# Side-chain preferences of a minibinder against a recombinase catalytic domain

The target is a resolvase/invertase-type recombinase catalytic domain-containing protein from Bacillota, and the sequence used may be one domain of it: MNQIRVTAYARVSSKEQAEKELSIPAQLKAICKFCQDKGWKLVAEYVDEGKSAKTADRPAFQKMIAIAKKQNRHFDGIVVHKFDRFSRSREDHVVYKALLKKHGVHVYSVT

The starting design is a minibinder of 91 residues: MTDDEIYKDADVGLIYLDAILRNLRRTFDMRSVPELREDIREARRSLRNAEAAVAGTRMTPAQRRDFERQAREGLAMIRELARAVRRKARQ

This is the structural model for those sequences.
Amino acid sequence: MNQIRVTAYARVSSKEQAEKELSIPAQLKAICKFCQDKGWKLVAEYVDEGKSAKTADRPAFQKMIAIAKKQNRHFDGIVVHKFDRFSRSREDHVVYKALLKKHGVHVYSVT
Amino acid sequence: MTDDEIYKDADVGLIYLDAILRNLRRTFDMRSVPELREDIREARRSLRNAEAAVAGTRMTPAQRRDFERQAREGLAMIRELARAVRRKARQ
């Protein structure tokens, strides 16, 4: 039986209250534990830090989306610590989630 | 596929390879030696495939420099992980 394969996405901006948000290592550790508990294989990680939450300032996010659209990609899901790491607006959340679902990629949150 | 499309596809592949290798490094202690060996073999294959894909194509000087930098960085990380796996296998 093939194990579900997921990638991690983590983000913190220099303008956010970074001390209130989990650090990148802490986000990735939580994601890794979440995947272990579910029996999922964590295959890759994408990290954006020191940038604003705008999509244009999230190069790793853009690369992750580009990979997710490829027919021969090898992950079924994207795991984030909390959904606002994935998108900060409800409109973007709906658009990207629908786009990813069209390509067979689901978004999951630890929290 | 045009040469530009081939380059862009290979570039995305190297970006994904980097994401795989950074994750492998982060989760190294939690993985078994057989799993690490398999993952490193797949990483080497992915790098070789990207190199082969562009070998017959014309790249601009900027594309060539960027591709070669990414490939060197990927290979360096693969070698680092392979050394770490050999150490882990001896424990």

The site is built around a stretch of the target that runs from a loop, K41 to A44, into a strand at E45 and Y46. Target helices contribute L28 and C32 to one part of the surface and K63 and I67 to another, where the loop residues K70 and F75 join them. The binder meets this surface mainly through its first helix, from D9 to M30, with further contacts from R31 in the following loop and D39 in the second helix. All structures and effects on binding described here are computed, and none has been measured.

1. The first round combines D9→E with T57→I, and is expected to leave affinity about unchanged. Binder D9, in the first helix, forms a salt bridge with target K70, and glutamate keeps that bridge with a side chain longer by one methylene group. The flexibility of lysine probably absorbs the difference in reach. Binder position 57 lies in a loop and makes no lasting contact with the target as either threonine or isoleucine. Neither edit is kept, and the starting design remains the running best.

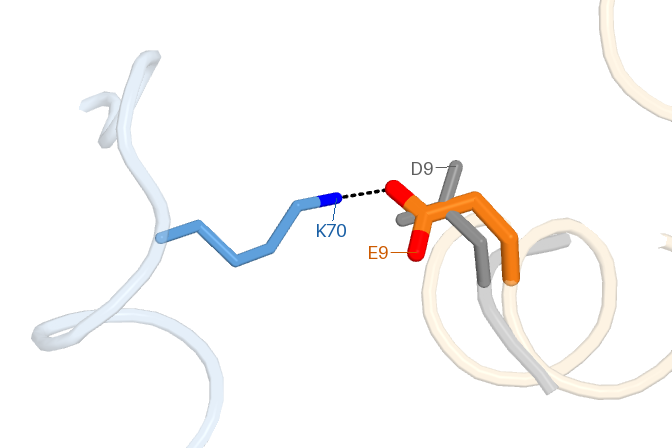
The D9→E edit beside target K70, with the old side chain in gray, the new one in orange and the target residue in blue. These views use one predicted model apiece and draw its polar contacts as dashes; the text follows the consensus of the predictions, so the two can differ.

2. Making D9→S and N23→Y together is expected to reduce affinity. In the running best, N23 of the first helix donates a hydrogen bond to the backbone of target L42 and rests against V43, A44 and E45. Tyrosine replaces this compact amide with a bulky ring, while serine removes the charge that pairs with target K70. The variant cannot be placed reliably on the target, so its new contacts are unknown. Either loss could account for the result.

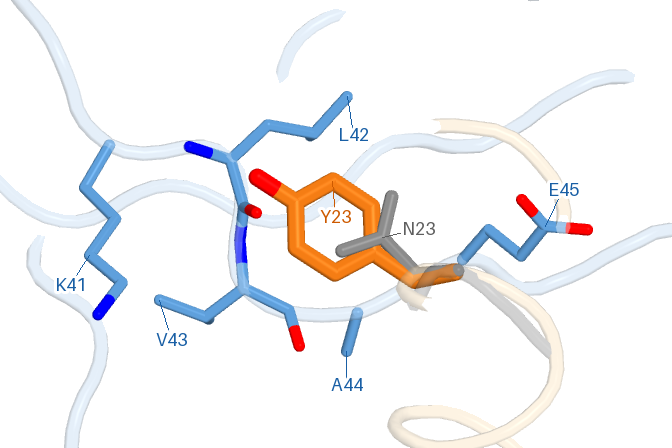
The N23→Y edit, overlaid on the earlier design's pose, with target residues K41 to E45.

3. Pairing Y16→A with N23→Y is also expected to reduce affinity. Binder Y16, in the first helix, lies against the hydrophobic side chains of target I67 and F75, and the methyl group of alanine could cover little of that surface. The variant thus removes a ring from a nonpolar patch and adds one where asparagine meets the target backbone. No dependable binding arrangement emerges, and the cost cannot be divided between the edits.

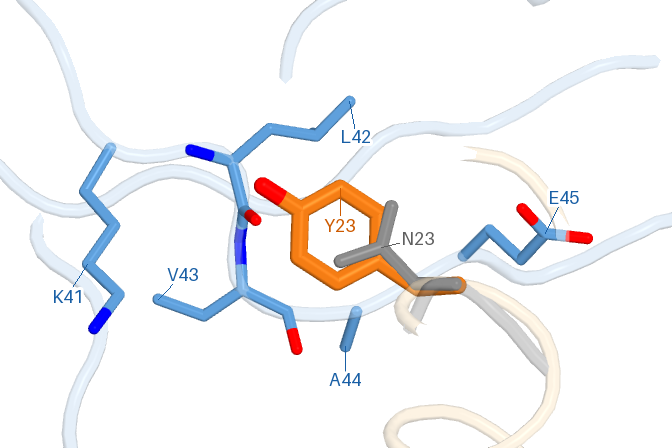
The N23→Y edit of this variant, superimposed on the earlier pose near target K41, L42, V43, A44 and E45.

4. With V12→L and N23→F, the expected effect is a reduction in affinity. Binder V12, a turn before Y16, touches target I67, and leucine offers a larger side chain of the same hydrophobic kind. Phenylalanine at binder position 23 has no group that could replace the side-chain hydrogen bond to target L42. That loss is a plausible cause, although the variant's position on the target is uncertain and this round does not separate the edits.

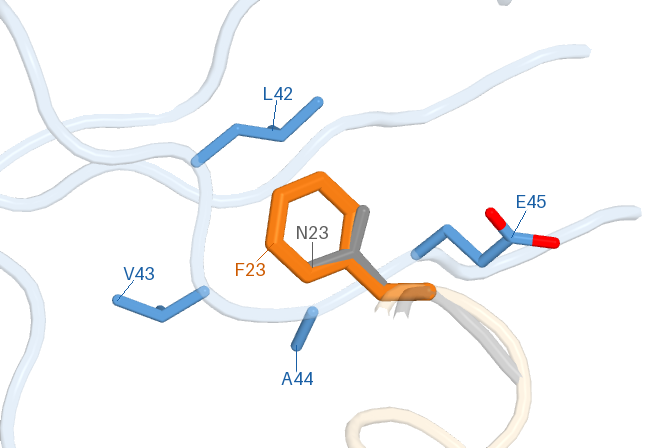
The N23→F edit, placed on the earlier design's pose alongside target L42 to E45.

5. The single edit E35→L is expected to reduce affinity. Binder E35 belongs to the second helix and only grazes target K41, and the leucine variant has no well-defined bound position, so direct contacts explain little. Charge may matter here. Target K41 lies close to the positively charged R31 of the binder, and a nearby glutamate could help offset their repulsion in a way that leucine cannot.

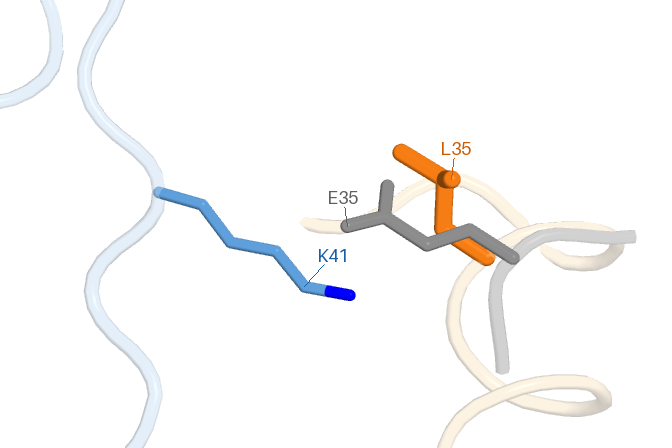
The E35→L edit and target K41.

6. This round introduces I20→V and R26→K, a pair expected to reduce affinity. Both positions lie in the binder's first helix, where I20 makes only glancing contact with target V43 and A44. Binder R26 is more engaged, leaning on target L28 and E45 and forming a salt bridge with the latter. Lysine retains the charge but is shorter and lacks the flat guanidinium group, which may be needed to combine packing with ion pairing. The variant gives no trustworthy model of the complex, and a contribution from the smaller valine cannot be excluded.

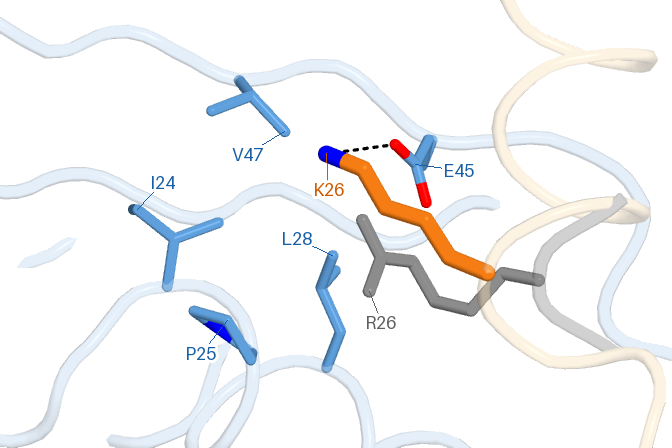
The R26→K edit among target I24, P25, L28, E45 and V47.

7. On its own, N23→L is expected to reduce affinity. Leucine is fairly close to asparagine in shape, but it ends in methyl groups and cannot donate a side-chain hydrogen bond to the backbone of target L42. The modelled binder no longer settles clearly on the site. Because nothing else changes, the loss belongs to binder position 23, and it suggests that nonpolar packing cannot stand in for the amide.

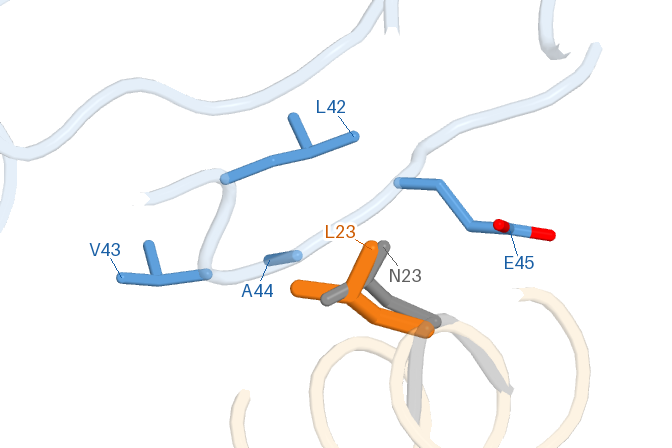
The N23→L edit, overlaid on the earlier pose next to target L42, V43, A44 and E45.

8. The edits A19→K and R22→L are together expected to reduce affinity. At A19 the binder's first helix comes close enough to form a backbone-to-backbone hydrogen bond with target E45, and the alanine sits against target Y46. Lysine probably needs more room than this close approach allows. The second edit replaces an arginine that lies along target E45, removing a positive charge beside an acidic residue. With the variant's placement unresolved, both explanations remain open.

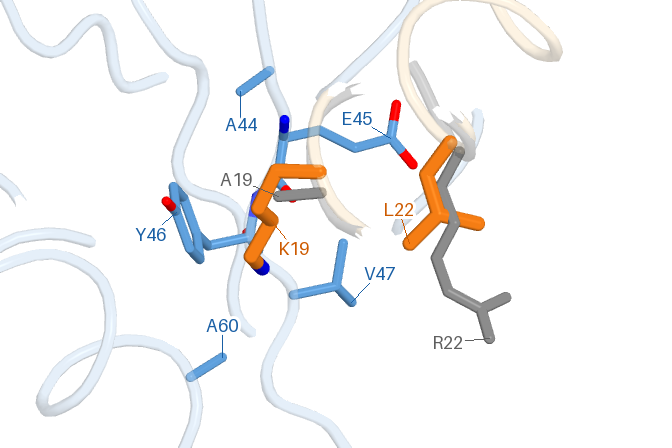
The A19→K and R22→L edits, superimposed on the earlier pose with target A44, E45, Y46, V47 and A60.

9. A reduction in affinity is likewise expected from A19→N alone. The hydrogen bond between binder A19 and target E45 uses main-chain atoms, so asparagine could in principle preserve it, yet no reliable complex is predicted. The likely reason is that even a modestly larger, polar side chain fits poorly against target Y46 and holds the helix away from the strand.

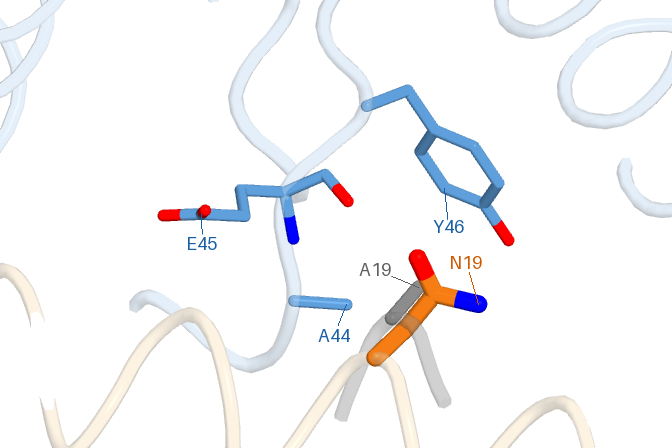
The A19→N edit facing target A44, E45 and Y46.

10. Two tryptophans enter with N23→W and R31→W, which are expected to reduce affinity. Binder N23 and the loop residue R31 both form hydrogen bonds to the backbone of target L42. Replacing R31 removes a positive charge from the vicinity of target K41, but any relief is apparently outweighed by exchanging these polar side chains for large, rigid rings. Where the rings would lie is unknown, since the variant has no convincing bound position.

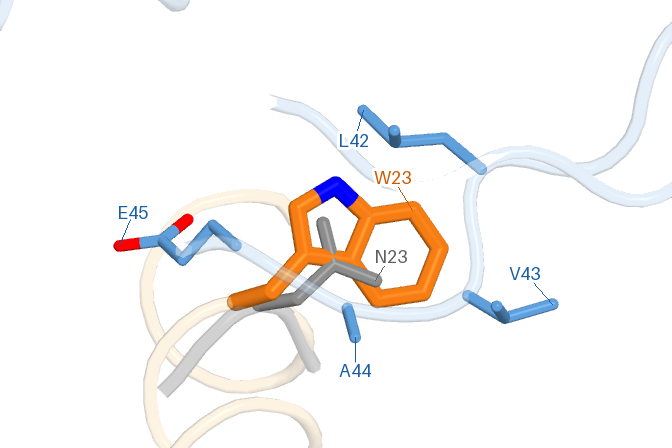
The N23→W edit, set on the earlier design's pose beside target L42 to E45.

11. When A19→Q accompanies M30→R, affinity is expected to be reduced. Glutamine again puts a longer, polar side chain where binder A19 meets target Y46. At the end of the first helix, binder M30 makes a nonpolar contact with target C32, for which charged arginine seems a poor substitute. The new contacts cannot be established. The result agrees with crowding at position 19, though it does not isolate that effect.

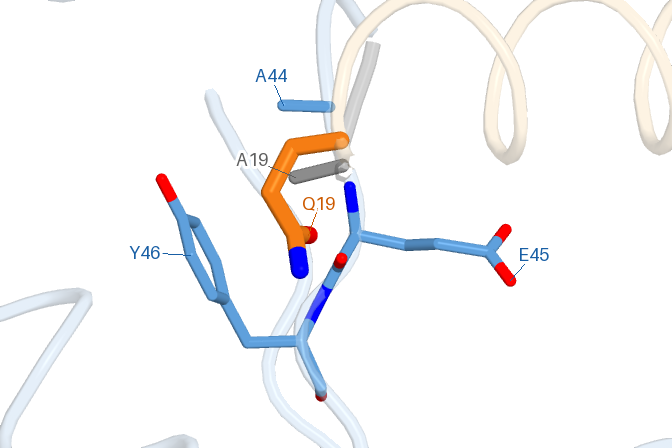
The A19→Q edit, overlaid on the earlier pose with target A44, E45 and Y46.

12. The only edit in this round, N23→E, is expected to reduce affinity. Glutamate is polar, but its carboxylate cannot donate the hydrogen bond that asparagine offers to the backbone of target L42. It is also longer and would bring a negative charge near target E45. The variant's placement is again uncertain, but together with round 7 the result suggests a specific need for a small hydrogen-bond donor. The starting design is still the running best.

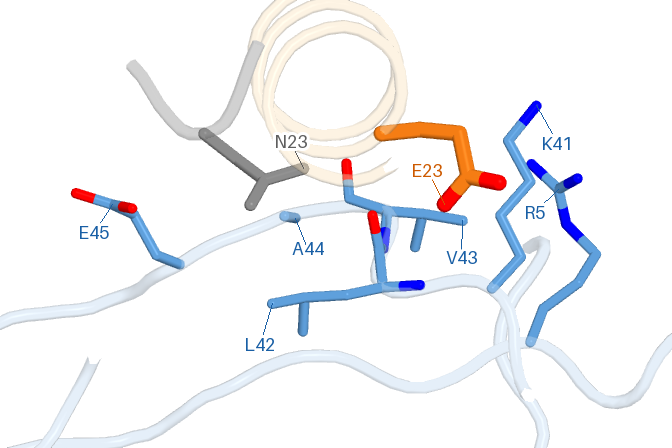
The N23→E edit, superimposed on the earlier pose, with target R5 and K41 to E45.

13. Making Y16→W and I20→Q together is expected to enhance affinity. Tryptophan keeps the contacts of binder Y16 with target I67 and F75 and also reaches A44 and H74. Glutamine at binder position 20, like the isoleucine before it, only brushes target V43 and A44. The wider aromatic contact is the visible change, but glutamine may suit the margin of the interface better or alter how the helix sits, so neither edit can take the credit alone. Both are carried into the new running best.

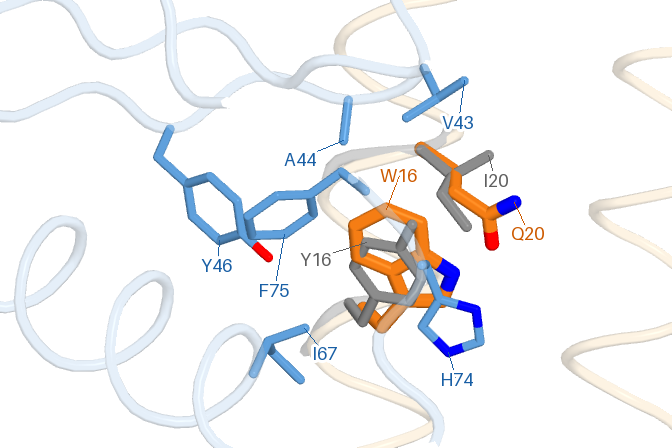
The Y16→W and I20→Q edits with target V43, A44, Y46, I67, H74 and F75.

14. Applied to this design, V12→L is expected to enhance affinity greatly. Binder V12 now touches target I67 and K70, and leucine has the same partners. The gain therefore probably reflects a better fit, with the longer side chain filling more of the space against I67 and the aliphatic part of K70. The edit is kept. Its effect here points toward N23→F as the cause of the loss in round 4, although the surrounding sequence differs.

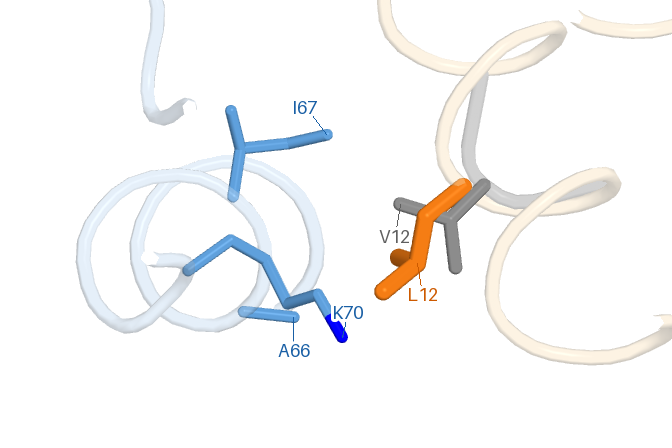
The V12→L edit next to target A66, I67 and K70.

15. The combination of A19→K and Q20→Y is expected to reduce affinity sharply. In the running best, binder A19 still bonds through its backbone to target E45 and rests on Y46, while binder Q20 skims target V43 and A44. With both side chains enlarged, the model finds no secure position for the binder. Crowding at position 19 would match every earlier substitution there, though the tyrosine may add to the cost. Neither edit is retained.

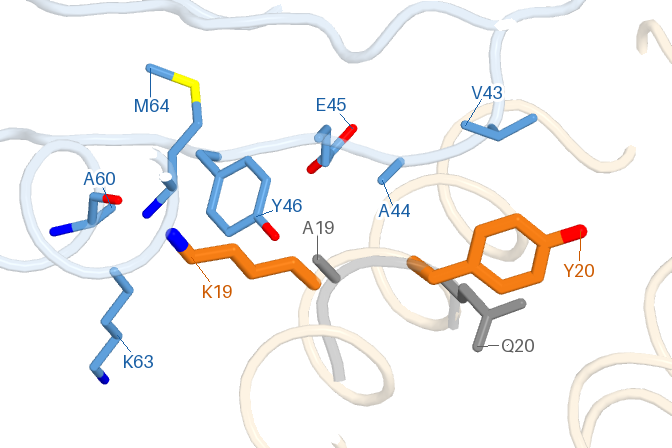
The A19→K and Q20→Y edits, laid over the earlier pose, with target V43 to Y46, A60, K63 and M64.

16. With W16→Y and T27→V, the expected effect is enhanced affinity. The restored tyrosine contacts target A44, I67, H74 and F75, giving up only a contact with V43 that tryptophan makes in the running best. The wider footprint seen in round 13 therefore does not require tryptophan. Binder position 27, in the first helix, has only marginal contact with target C32 as either threonine or valine. Elsewhere, binder L12 gains a contact with target A66, and binder E35 forms a salt bridge with target K41. These changes suggest a small adjustment in how the binder sits, which cannot be assigned to either edit. Both are carried forward.

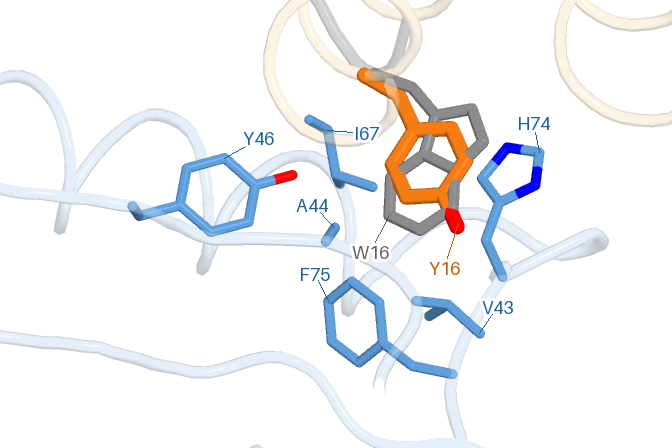
The W16→Y edit among target V43, A44, Y46, I67, H74 and F75.

The best design overall comes from round 16 and differs from the start by V12→L, I20→Q and T27→V. Its interface is modelled with confidence, and its predicted affinity is far higher than that of the starting design.

Its sequence is: MTDDEIYKDADLGLIYLDAQLRNLRRVFDMRSVPELREDIREARRSLRNAEAAVAGTRMTPAQRRDFERQAREGLAMIRELARAVRRKARQ

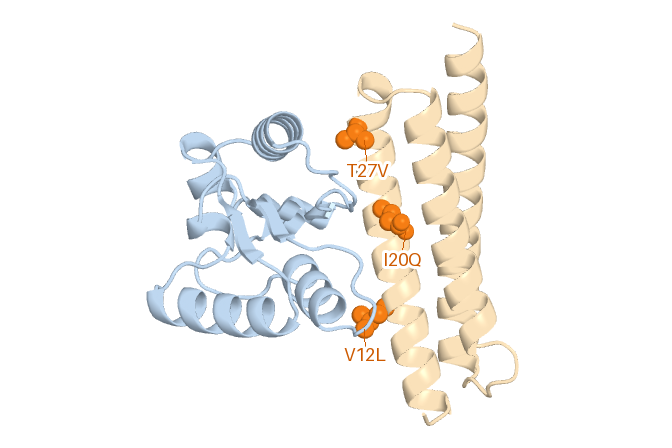
The whole final complex, with the target in pale blue, the binder in pale orange and the side chains that differ from the start as orange spheres.

For this target, the predictions favor a helix that combines hydrophobic packing with a close, polar fit along the target backbone. Leucine at binder position 12, against target A66 and I67, gives the only gain traceable to a single edit. Beside it, binder I15 meets target K63, and an aromatic residue at position 16, tyrosine in the best design, covers target A44, I67, H74 and F75. Further along, the favored binder residues are alanine at 19, against target E45 and Y46, and asparagine at 23, bonded to the backbone of target L42. Binder Q20 and V27 are marginal to the interface, and their separate value is unknown.

Charged and nonpolar contacts surround this core. Binder R22 and R26 lie against target E45 and L28 respectively, R26 also pairs with E45, and binder M30 covers target C32. Binder R31 bonds to the backbone of target L42, while the acidic E35 and D39 of the second helix pair with target K41, and binder E42 with target R5. The predictions argue most directly against enlarging binder A19, replacing N23 with a nonpolar or acidic residue, and exchanging E35 for leucine. Aromatic rings at binder position 23 and lysine at 26 also look unfavorable, although that evidence comes only from paired edits.